# An antibody Fv against a molybdopterin synthase sulfur carrier subunit

Target, from an unclassified Chloroflexota bacterium: MARLRIPTVLRPLAGGAAVVDVPAGSLGSLREAIRGGYPALAERVYGSDGRVREFVSVFVDGEDARDLGDDRPIGEGSEVVLLPAISGGA

Starting Fv: VH: QVQLVESGGGSVQPGRSLRLSCEASGFTFSDYLMHWVRQPPGKGLEWVSSINRDGSSTAYADSVKGRFTISRDNARNSLYLQMNSLRLEDTAFYYCAKNAIPHSRVPYDIGYWGQGTLVTVSS VL: QSVLTQPPSASGTPGQRVTISCSGSSSNDGYIFVYWYQQLPGTAPKLLIYRNNKRPSGVPDRFSGSRSGTSASLAISGLRSEDEADYYCAAVDIDTPAPAVFGTGTKVTVL

This is the structural model for those sequences.
């Protein structure tokens, strides 16, 4: 199992969890696991095209998912971190 | 060849103001979050302030909030720190620093640092 | 604001391994990424390790970083005289948009 770490602002979309276990696999399978288990969280994080939305960053073992393909392995003991993005104001 | 060159440091009495400048070259300045970090002589590092790419969002350490203002001019590749109501405890080397990653949406990767400029506040 | 505690000093002889710890006031709940900076005497800080265990280009692989739930560490293997410097950790909290909080610093001496 890998671990998904969730910032406080997103925890209501994951039943209040700060950390959830997710299956090892790939970046693509991680997205589908989140869509299946936490659909509201998935809608906040991912666009319909499967890309990470502008308001959140996803890091896999310290690497930004925007720089990675869906084939990126997510191993046992991997840490996935969701962060609120620091974007320019509206 | 990234370069960050700070200037505007000097000696002033408490309650006075200084404006620091940082001139950037060797990278696309407007792609990066920028930071000020200070170091009192012989002591450790303290984050002071950060600014996003277009200057629309800023953050400050509690110790300087309300007294210091960070700004940038992307047309001139320049970062600034206006320091008002200076105190003895503001004495430090002040470093201009850039994020390591362009277009970063998180301020986590303070990467390259300038040489610093010394600010001394004494009576 | 949190404080990251480091030992004030560490020492070793050439060729030895030196390890520097970095720990926060919270156990493992907020800090997600740890950074390490080297400051040679009279110079600006230099990024050694970013996001826990990653080395920028040009940093030798004898520098390594790790984070476990309650703390982080920097290891310097094959210690050399040019490694004599101050070392600072910095950490980022998952819930705050503010940049990293810096550690108290560790002076490494090569004996």
């Amino acid at each position: 199992m890998a671990r998904l770490r969730i910032p406080t602002v997103l925890r209501p979309l994951a039943g209040g969890a700060a950390v959830v276990d997710v299956p090892a696999g790939s970046l693509g399978s991680l997205r589908e696991a989140i869509r299946g288990g936490y659909p509201a969280l998935a809608e906040r994080v991912y666009g319909s095209d499967g890309r990470v939305r502008e308001f959140v960053s996803v890091f896999v073992d310290g690497e930004d998912a925007r720089d990675l393909g869906d084939d990126r392995p997510i191993g046992e003991g991997s840490e996935v971190v969701l962060l609120p993005a620091i974007s320019g104001g509206a | 060849q990234v370069q960050l060159v700070e200037s505007g440091g000097g000696s002033v009495q408490p309650g006075r103001s200084l404006r620091l400048s940082c001139e950037a070259s060797g990278f696309t300045f407007s792609d990066y979050l920028m930071h000020w970090v200070r170091q009192p002589p012989g002591k450790g590092l303290e984050w002071v302030s950060s600014i996003n790419r277009d200057g629309s969002s800023t953050a400050y350490a509690d110790s300087v909030k309300g007294r210091f203002t960070i700004s940038r001019d992307n047309a001139r590749n320049s970062l600034y720190l206006q320091m008002n109501s200076l105190r003895l405890e503001d004495t430090a080397f002040y470093y201009c620093a850039k994020n390591a990653i362009p277009h970063s949406r998180v301020p986590y990767d303070i990467g390259y640092w300038g040489q610093g400029t010394l600010v001394t506040v004494s009576s | 604001q949190s404080v990251l505690t480091q030992p004030p000093s560490a020492s070793g002889t050439p060729g030895q391994r030196v390890t520097i710890s970095c720990s926060g006031s919270s156990s493992n709940d907020g800090y997600i990424f740890v950074y390490w900076y080297q400051q040679l005497p009279g110079t600006a800080p230099k990024l050694l390790i970013y996001r826990n265990n990653k080395r920028p280009s040009g940093v030798p692989d004898r520098f390594s970083g790790s984070r476990s739930g309650t703390s982080a560490s920097l290891a310097i293997s094959g210690l050399r005289s040019e490694d004599e410097a101050d070392y600072y950790c910095a950490a980022v909290d998952i819930d705050t948009p503010a940049p990293a909080v810096f550690g108290t610093g560790t002076k490494v001496t090569v004996l």

Numbering runs sequentially along each chain, without an antibody scheme. The target site spanned a largely hydrophobic strand surface (Phe59, Val81, Leu83), the stretch from Arg5 to Arg11, the region around Glu54, Gly62 and Arg66, and the C-terminal tail.

Nothing was measured: all structures and outcomes were computer predictions. Each mutant was built on, and compared with, the best design so far, called the baseline.

## Heavy-chain Asn52Arg; light-chain Tyr31Met and Phe33Ser

Asn52 grazed the target's tail and Tyr31 its Arg5, while Phe33 rested on target Phe59 and Gly62. Incorporating these substitutions sharply reduced predicted affinity. No reliable pose emerged, perhaps partly because serine could not replace the aromatic packing.

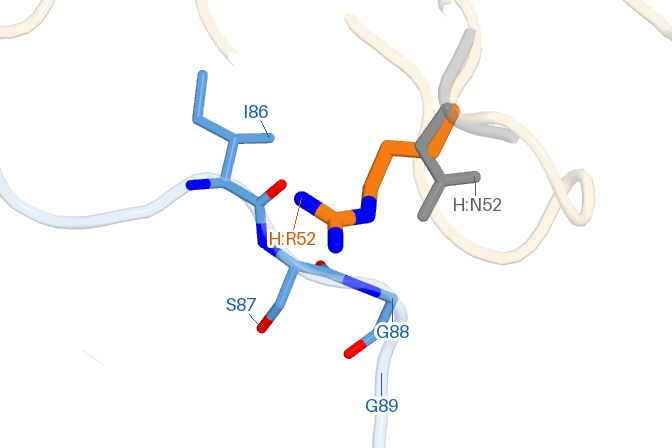
Heavy-chain Asn52Arg, overlaid on the baseline pose near target Ile86 to Gly89, with the old side chain gray, the new orange and the target blue. Dashes in these pictures mark polar contacts in a single prediction; the description keeps to bonds found in a majority of the models.

## Heavy-chain Arg105Lys; light-chain Asp29Trp and Pro97Trp

Arg105 hydrogen-bonded to the target backbone at Arg53, Glu54 and Val56; Asp29 grazed target Arg5, and Pro97 had no steady partner. For this mutant, modelled binding got worse. Trp97 reached target Leu83 and Ile86, but the pose shifted and Lys105 lost those bonds, possibly for want of arginine's branched donor group.

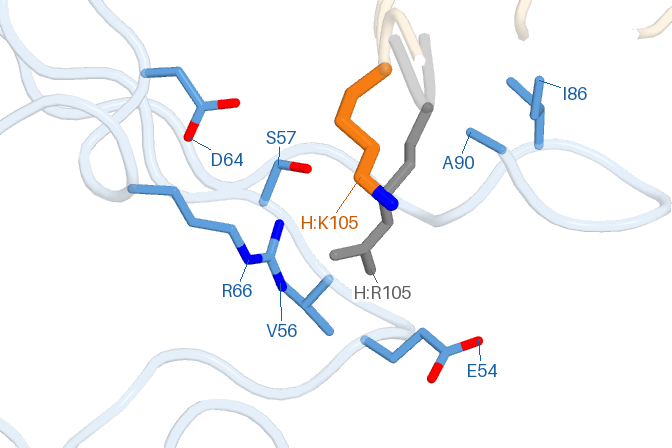
Heavy-chain Arg105Lys near target Glu54, Val56 and Arg66.

## Light-chain Asp95Trp and Pro97Lys

Asp95 hydrogen-bonded to both the backbone and side chain of target Thr8, while Pro97 was free. Predicted binding was far weaker than the baseline's. The model found no dependable pose; bulky tryptophan may have been unable to fill aspartate's polar role.

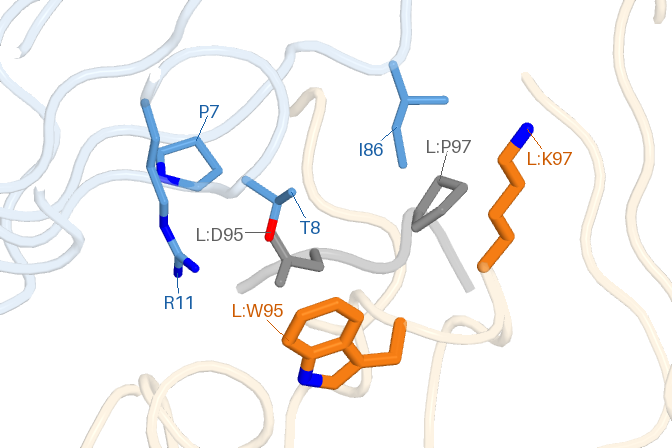
Light-chain Asp95Trp and Pro97Lys, overlaid on the baseline pose near target Thr8 and Ile86.

## Heavy-chain Tyr108Met; light-chain Asp95His

Tyr108 had no steady contact, and Asp95 held target Thr8. These substitutions lowered predicted affinity. His95 kept the hydrogen bonds and added packing on target Pro7, so the contacts offered little explanation, though the negative charge was gone.

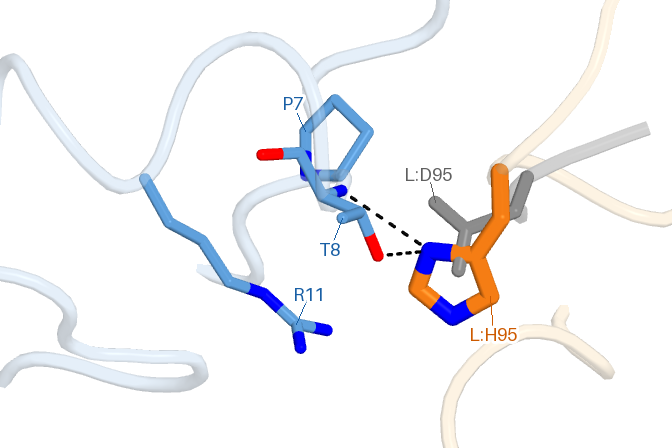
Light-chain Asp95His beside target Pro7, Thr8 and Arg11.

## Heavy-chain Pro107Glu; light-chain Asn28Arg

Pro107 lay against target Ile86, and Asn28 had no steady partner. Here, computed binding weakened. Glu107 still touched Ile86, but a carboxylate probably suited that hydrophobic neighbor poorly. Heavy-chain Arg105 also left target Ala85.

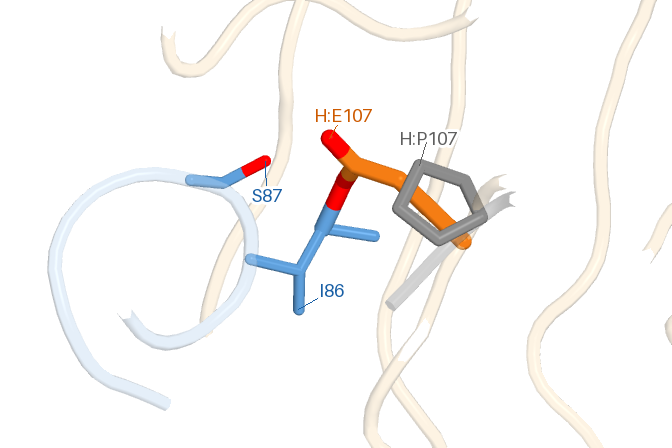
Heavy-chain Pro107Glu beside target Ile86 and Ser87.

## Light-chain Gly30Glu and Ile32Trp

Gly30 brushed target Arg5, and Ile32 sat on target Val81 and Leu83. Expected binding fell well below that of the baseline. The pose moved, Trp32 found no steady contact, and Glu30 formed no salt bridge. The indole was probably too large for this spot.

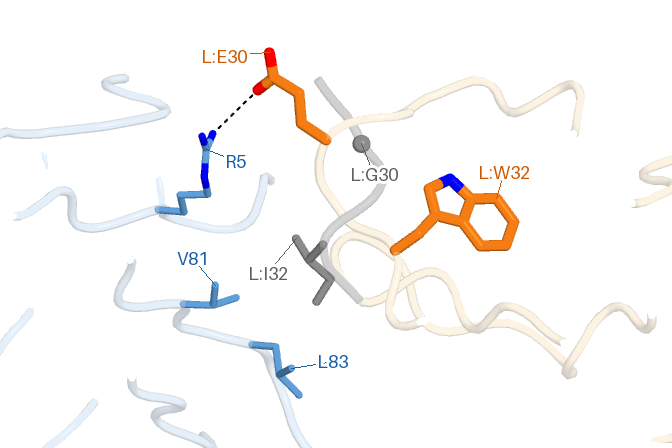
Light-chain Ile32Trp and Gly30Glu near target Arg5, Val81 and Leu83.

## Heavy-chain Ser56Ala and Ser104Thr; light-chain Phe33Leu

Ser56 skimmed the target's tail, Ser104 was free, and Phe33 covered target Phe59 and Gly62. Incorporating these changes greatly reduced predicted affinity. No trustworthy pose remained, which hinted that position 33 needed a flat ring as well as hydrophobicity.

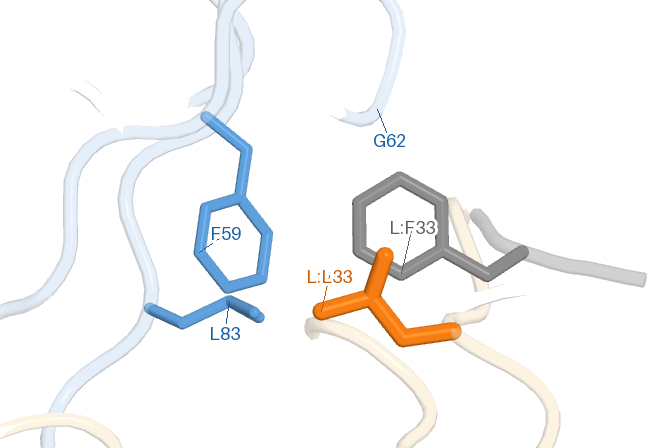
Light-chain Phe33Leu near target Phe59, Gly62 and Leu83.

## Heavy-chain Tyr108Asn; light-chain Tyr31Ser and Ile94Val

Tyr108 had no steady partner, and Tyr31 grazed target Arg5. Ile94 nestled among target Arg5, Ile6, Pro7 and Val81. With this combination, modelled binding got much worse. Val94 reached only Pro7, suggesting that the shorter side chain underfilled the site.

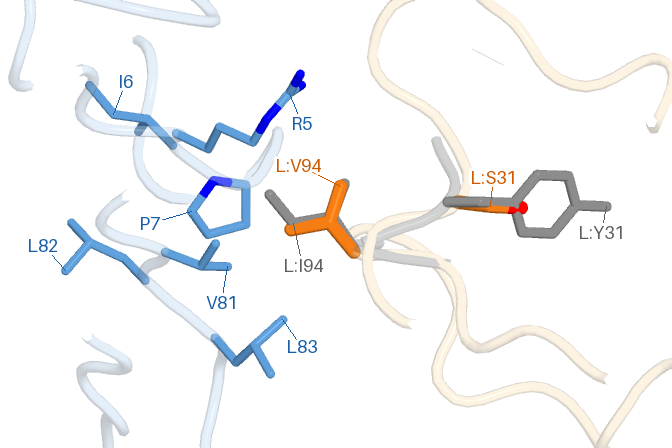
Light-chain Ile94Val and Tyr31Ser near target Arg5, Pro7 and Val81.

## Heavy-chain Pro107Leu; light-chain Ile32Val

Pro107 touched target Ile86, and Ile32 touched target Val81 and Leu83. Predicted binding was stronger than the baseline's, and both substitutions were carried forward. Leu107 packed on target Phe59 and Leu83, while Val32 kept Val81. Heavy-chain Val106 gained target Ser57 and Ala85. The pair plausibly shared the hydrophobic surface better, although neither was tested alone.

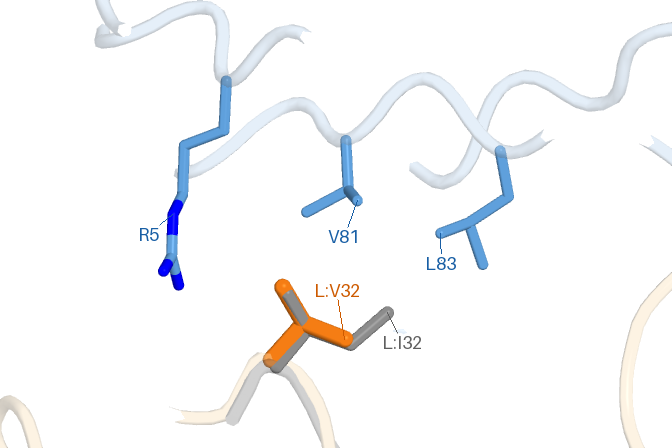
Light-chain Ile32Val near target Arg5, Val81 and Leu83.

## Light-chain Asp95Asn and Pro97Leu

Asp95 was still bonded to target Thr8, and Pro97 brushed target Pro84. These substitutions reduced computed affinity. Leu97 packed on Pro84, but Asn95 exchanged Thr8 for a hydrogen bond to target Arg11. The neutral amide may have been a poorer partner for Thr8's donors.

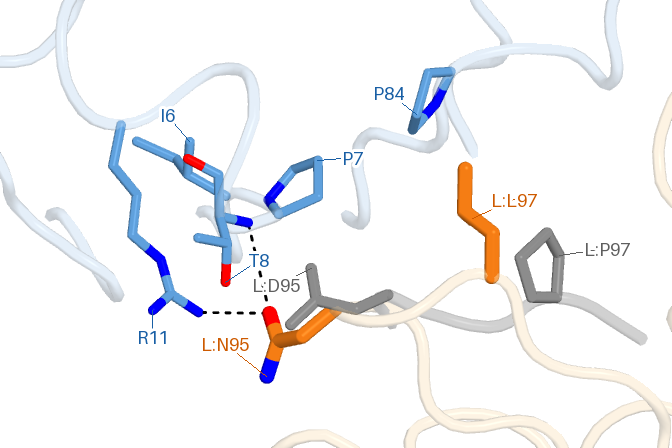
Light-chain Asp95Asn and Pro97Leu near target Thr8, Arg11 and Pro84.

## Heavy-chain Asn52Ser; light-chain Asp95Phe

Asn52 now hydrogen-bonded to the backbone of target Ser87, while Asp95 engaged target Thr8. For this pair, predicted binding deteriorated sharply. Both new residues made only glancing contact. Serine was probably too short, and phenylalanine's ring could not replace the hydrogen bonds.

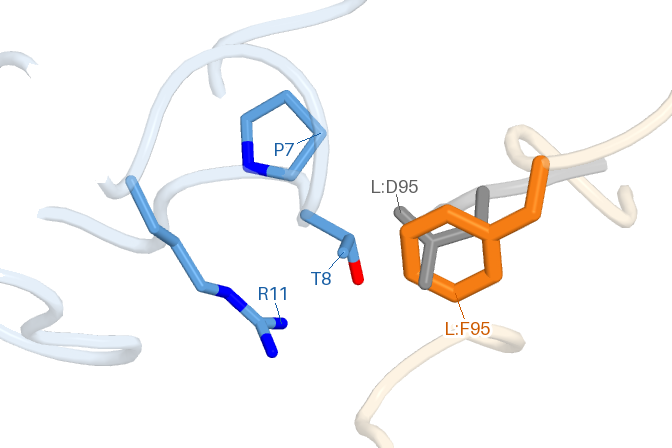
Light-chain Asp95Phe near target Pro7, Thr8 and Arg11.

## Heavy-chain Arg105Lys, Leu107Phe and Tyr108Trp

Arg105 leaned on target Arg66 and bonded backbone-to-backbone with target Ile86. Leu107 covered target Phe59 and Leu83, and Tyr108 touched Ile86. Modelled binding was poorer than the baseline's. Lys105 kept the backbone bond and added one to target Glu54, but Phe107 moved to Ile86 and Trp108 lost contact. The larger rings may have pried the loop off the strands.

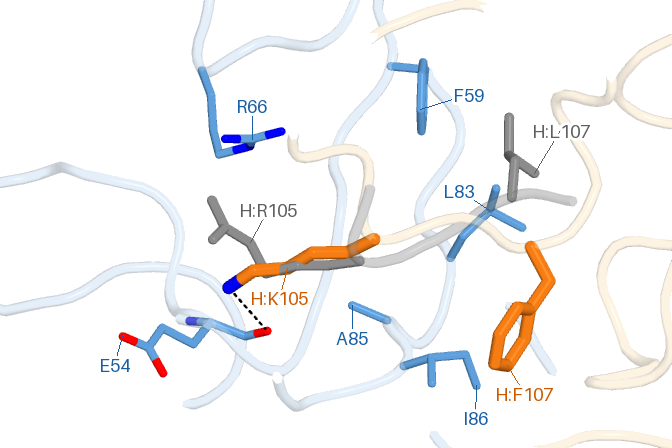
Heavy-chain Arg105Lys and Leu107Phe near target Glu54, Phe59, Leu83 and Ile86.

## Light-chain Tyr31His and Asp95Glu

Tyr31's backbone hydrogen-bonded to target Arg5, and Asp95 held target Thr8. Introducing these substitutions cut predicted affinity substantially. His31 lost contact, yet Glu95 kept Thr8 and added a salt bridge to target Arg11. The contacts did not readily explain so large a drop.

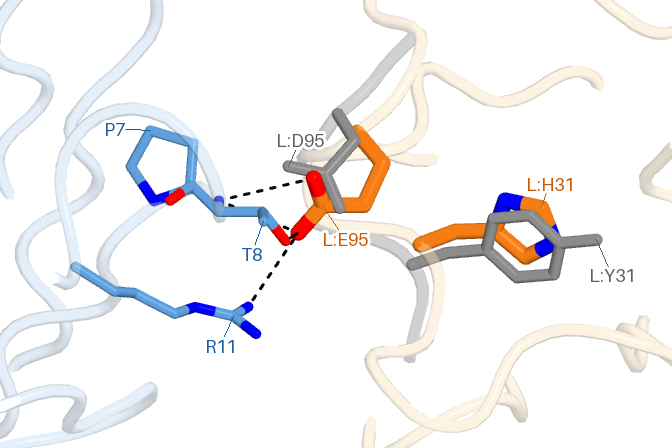
Light-chain Asp95Glu and Tyr31His with target Pro7, Thr8 and Arg11.

## Heavy-chain Asp54Gly; light-chain Asp29Ser and Phe33Ile

Asp54 hydrogen-bonded to target Gly89, Asp29's backbone to target Arg5, and Phe33 lay across target Phe59 and Gly62. Here, expected binding became much weaker. Gly54 and Ser29 had no steady partners, and Ile33 kept only Phe59. A branched side chain probably could not lie over glycine as a ring did.

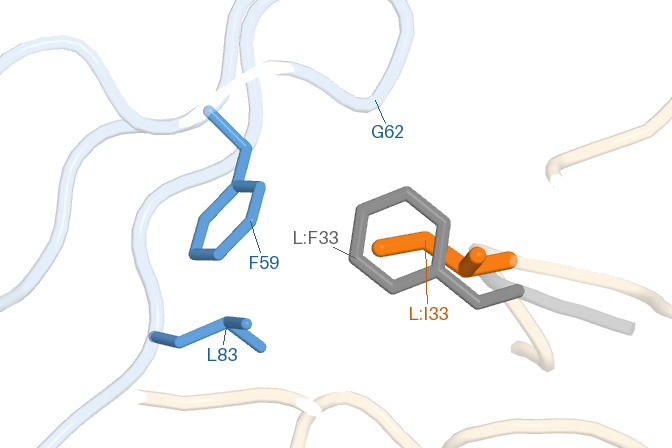
Light-chain Phe33Ile near target Phe59, Gly62 and Leu83.

## Heavy-chain Arg105Met and Val106Tyr; light-chain Arg51Leu

Arg105 contacted target Arg66 and Ile86, and Val106 touched target Ser57, Phe59, Leu83 and Ala85. Arg51 packed on Phe59 and hydrogen-bonded to target Gly62. Predicted binding was far below the baseline's. Met105 kept the Ile86 backbone bond and Tyr106 bonded to Ser57, but Leu51 scarcely reached the target. Heavy-chain Leu107 left the strands, perhaps crowded out by the tyrosine.

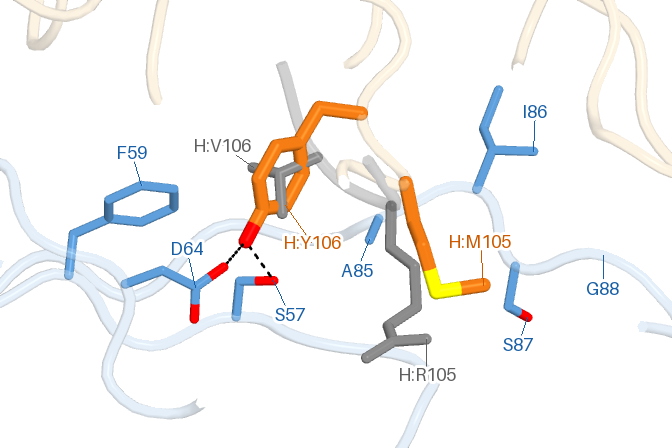
Heavy-chain Val106Tyr and Arg105Met near target Ser57, Phe59, Ala85 and Ile86.

## Heavy-chain Arg53Tyr; light-chain Val32Gln

Arg53 rested on target Gly88, and Val32 on target Val81. These changes markedly lowered computed affinity. The pose shifted, Tyr53 only brushed target Phe55, and Gln32 lost contact. A longer, polar side chain likely suited Val81 poorly.

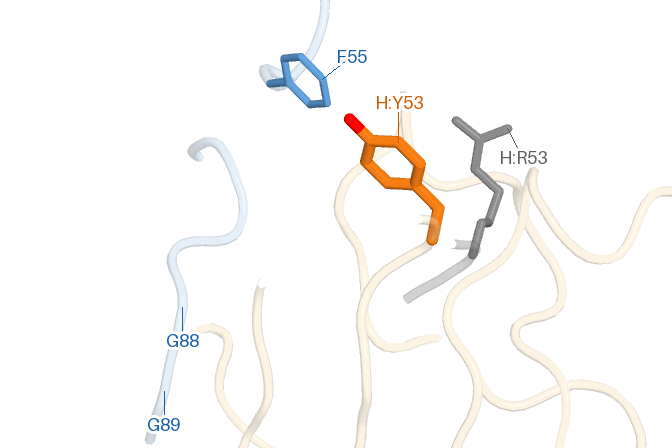
Heavy-chain Arg53Tyr near target Phe55, Gly88 and Gly89.

## Heavy-chain Arg53Pro; light-chain Gly30Asn and Pro99Ser

Arg53 touched target Gly88, Gly30's backbone bonded to target Arg5, and Pro99 was free. With this set, predicted binding got better, and the mutant became the baseline. Asn30 hydrogen-bonded to target Arg11. Pro53 and Ser99 had no steady contacts, but heavy-chain Ser56 and Ser57 gained bonds to the target's tail, possibly because proline reshaped their loop.

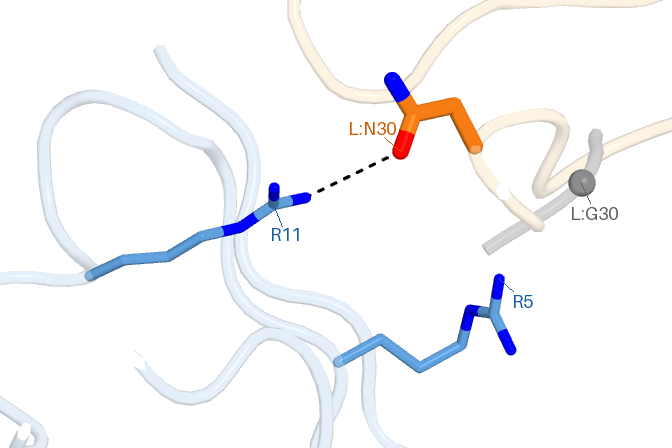
Light-chain Gly30Asn near target Arg5 and Arg11.

## Heavy-chain Ile101Arg and Val106Gly

Ile101 had no steady partner, and Val106 by now only grazed target Ile86. Modelled binding exceeded that of the baseline, so both substitutions were kept. Neither gained a contact, and some were lost elsewhere, leaving the improvement unexplained by the interface.

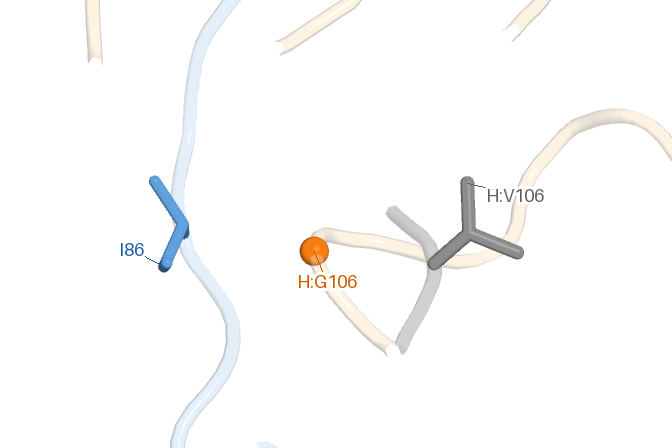
Heavy-chain Val106Gly beside target Ile86.

## The resulting design

This last mutant was the best overall, with a confidently modelled interface and far better predicted binding than the starting Fv. It carried heavy-chain Arg53Pro, Ile101Arg, Val106Gly and Pro107Leu, and light-chain Gly30Asn, Ile32Val and Pro99Ser.

Final Fv: VH: QVQLVESGGGSVQPGRSLRLSCEASGFTFSDYLMHWVRQPPGKGLEWVSSINPDGSSTAYADSVKGRFTISRDNARNSLYLQMNSLRLEDTAFYYCAKNARPHSRGLYDIGYWGQGTLVTVSS VL: QSVLTQPPSASGTPGQRVTISCSGSSSNDNYVFVYWYQQLPGTAPKLLIYRNNKRPSGVPDRFSGSRSGTSASLAISGLRSEDEADYYCAAVDIDTPASAVFGTGTKVTVL

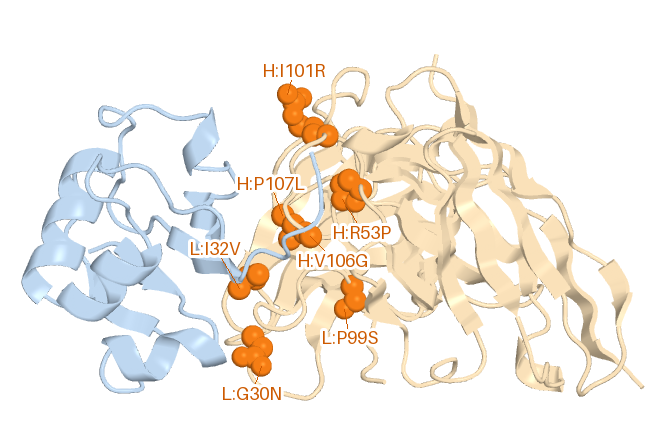
The final complex, with the target pale blue, the Fv pale orange and the substituted side chains as orange spheres.

## What this target wants

Because substitutions came in groups, these preferences were inferred. The predictions favored closely fitted hydrophobic side chains on the strands: heavy-chain Leu107 on target Phe59 and Leu83, light-chain Val32 on target Val81, and light-chain Ile94 spanning target Pro7, Val81 and Leu83. They also favored the flat ring of light-chain Phe33 over target Phe59 and Gly62.

Around that core, they favored light-chain Asp95 at target Thr8, and long hydrogen-bond donors for exposed target backbone: light-chain Arg51 at Gly62 and heavy-chain Arg105 at Glu54. In the final model, light-chain Asp29, Lys54 and Arg67 formed salt bridges with target Arg5, Glu63 and Glu79, respectively.

The predictions disfavored bulky or polar residues at light-chain 32 and heavy-chain 107, and every mutant that replaced light-chain Tyr31, Phe33 or Asp95, or heavy-chain Asn52, Arg105 or Tyr108. Even conservative changes, or ones that added a salt bridge, appeared in designs with weaker predicted binding.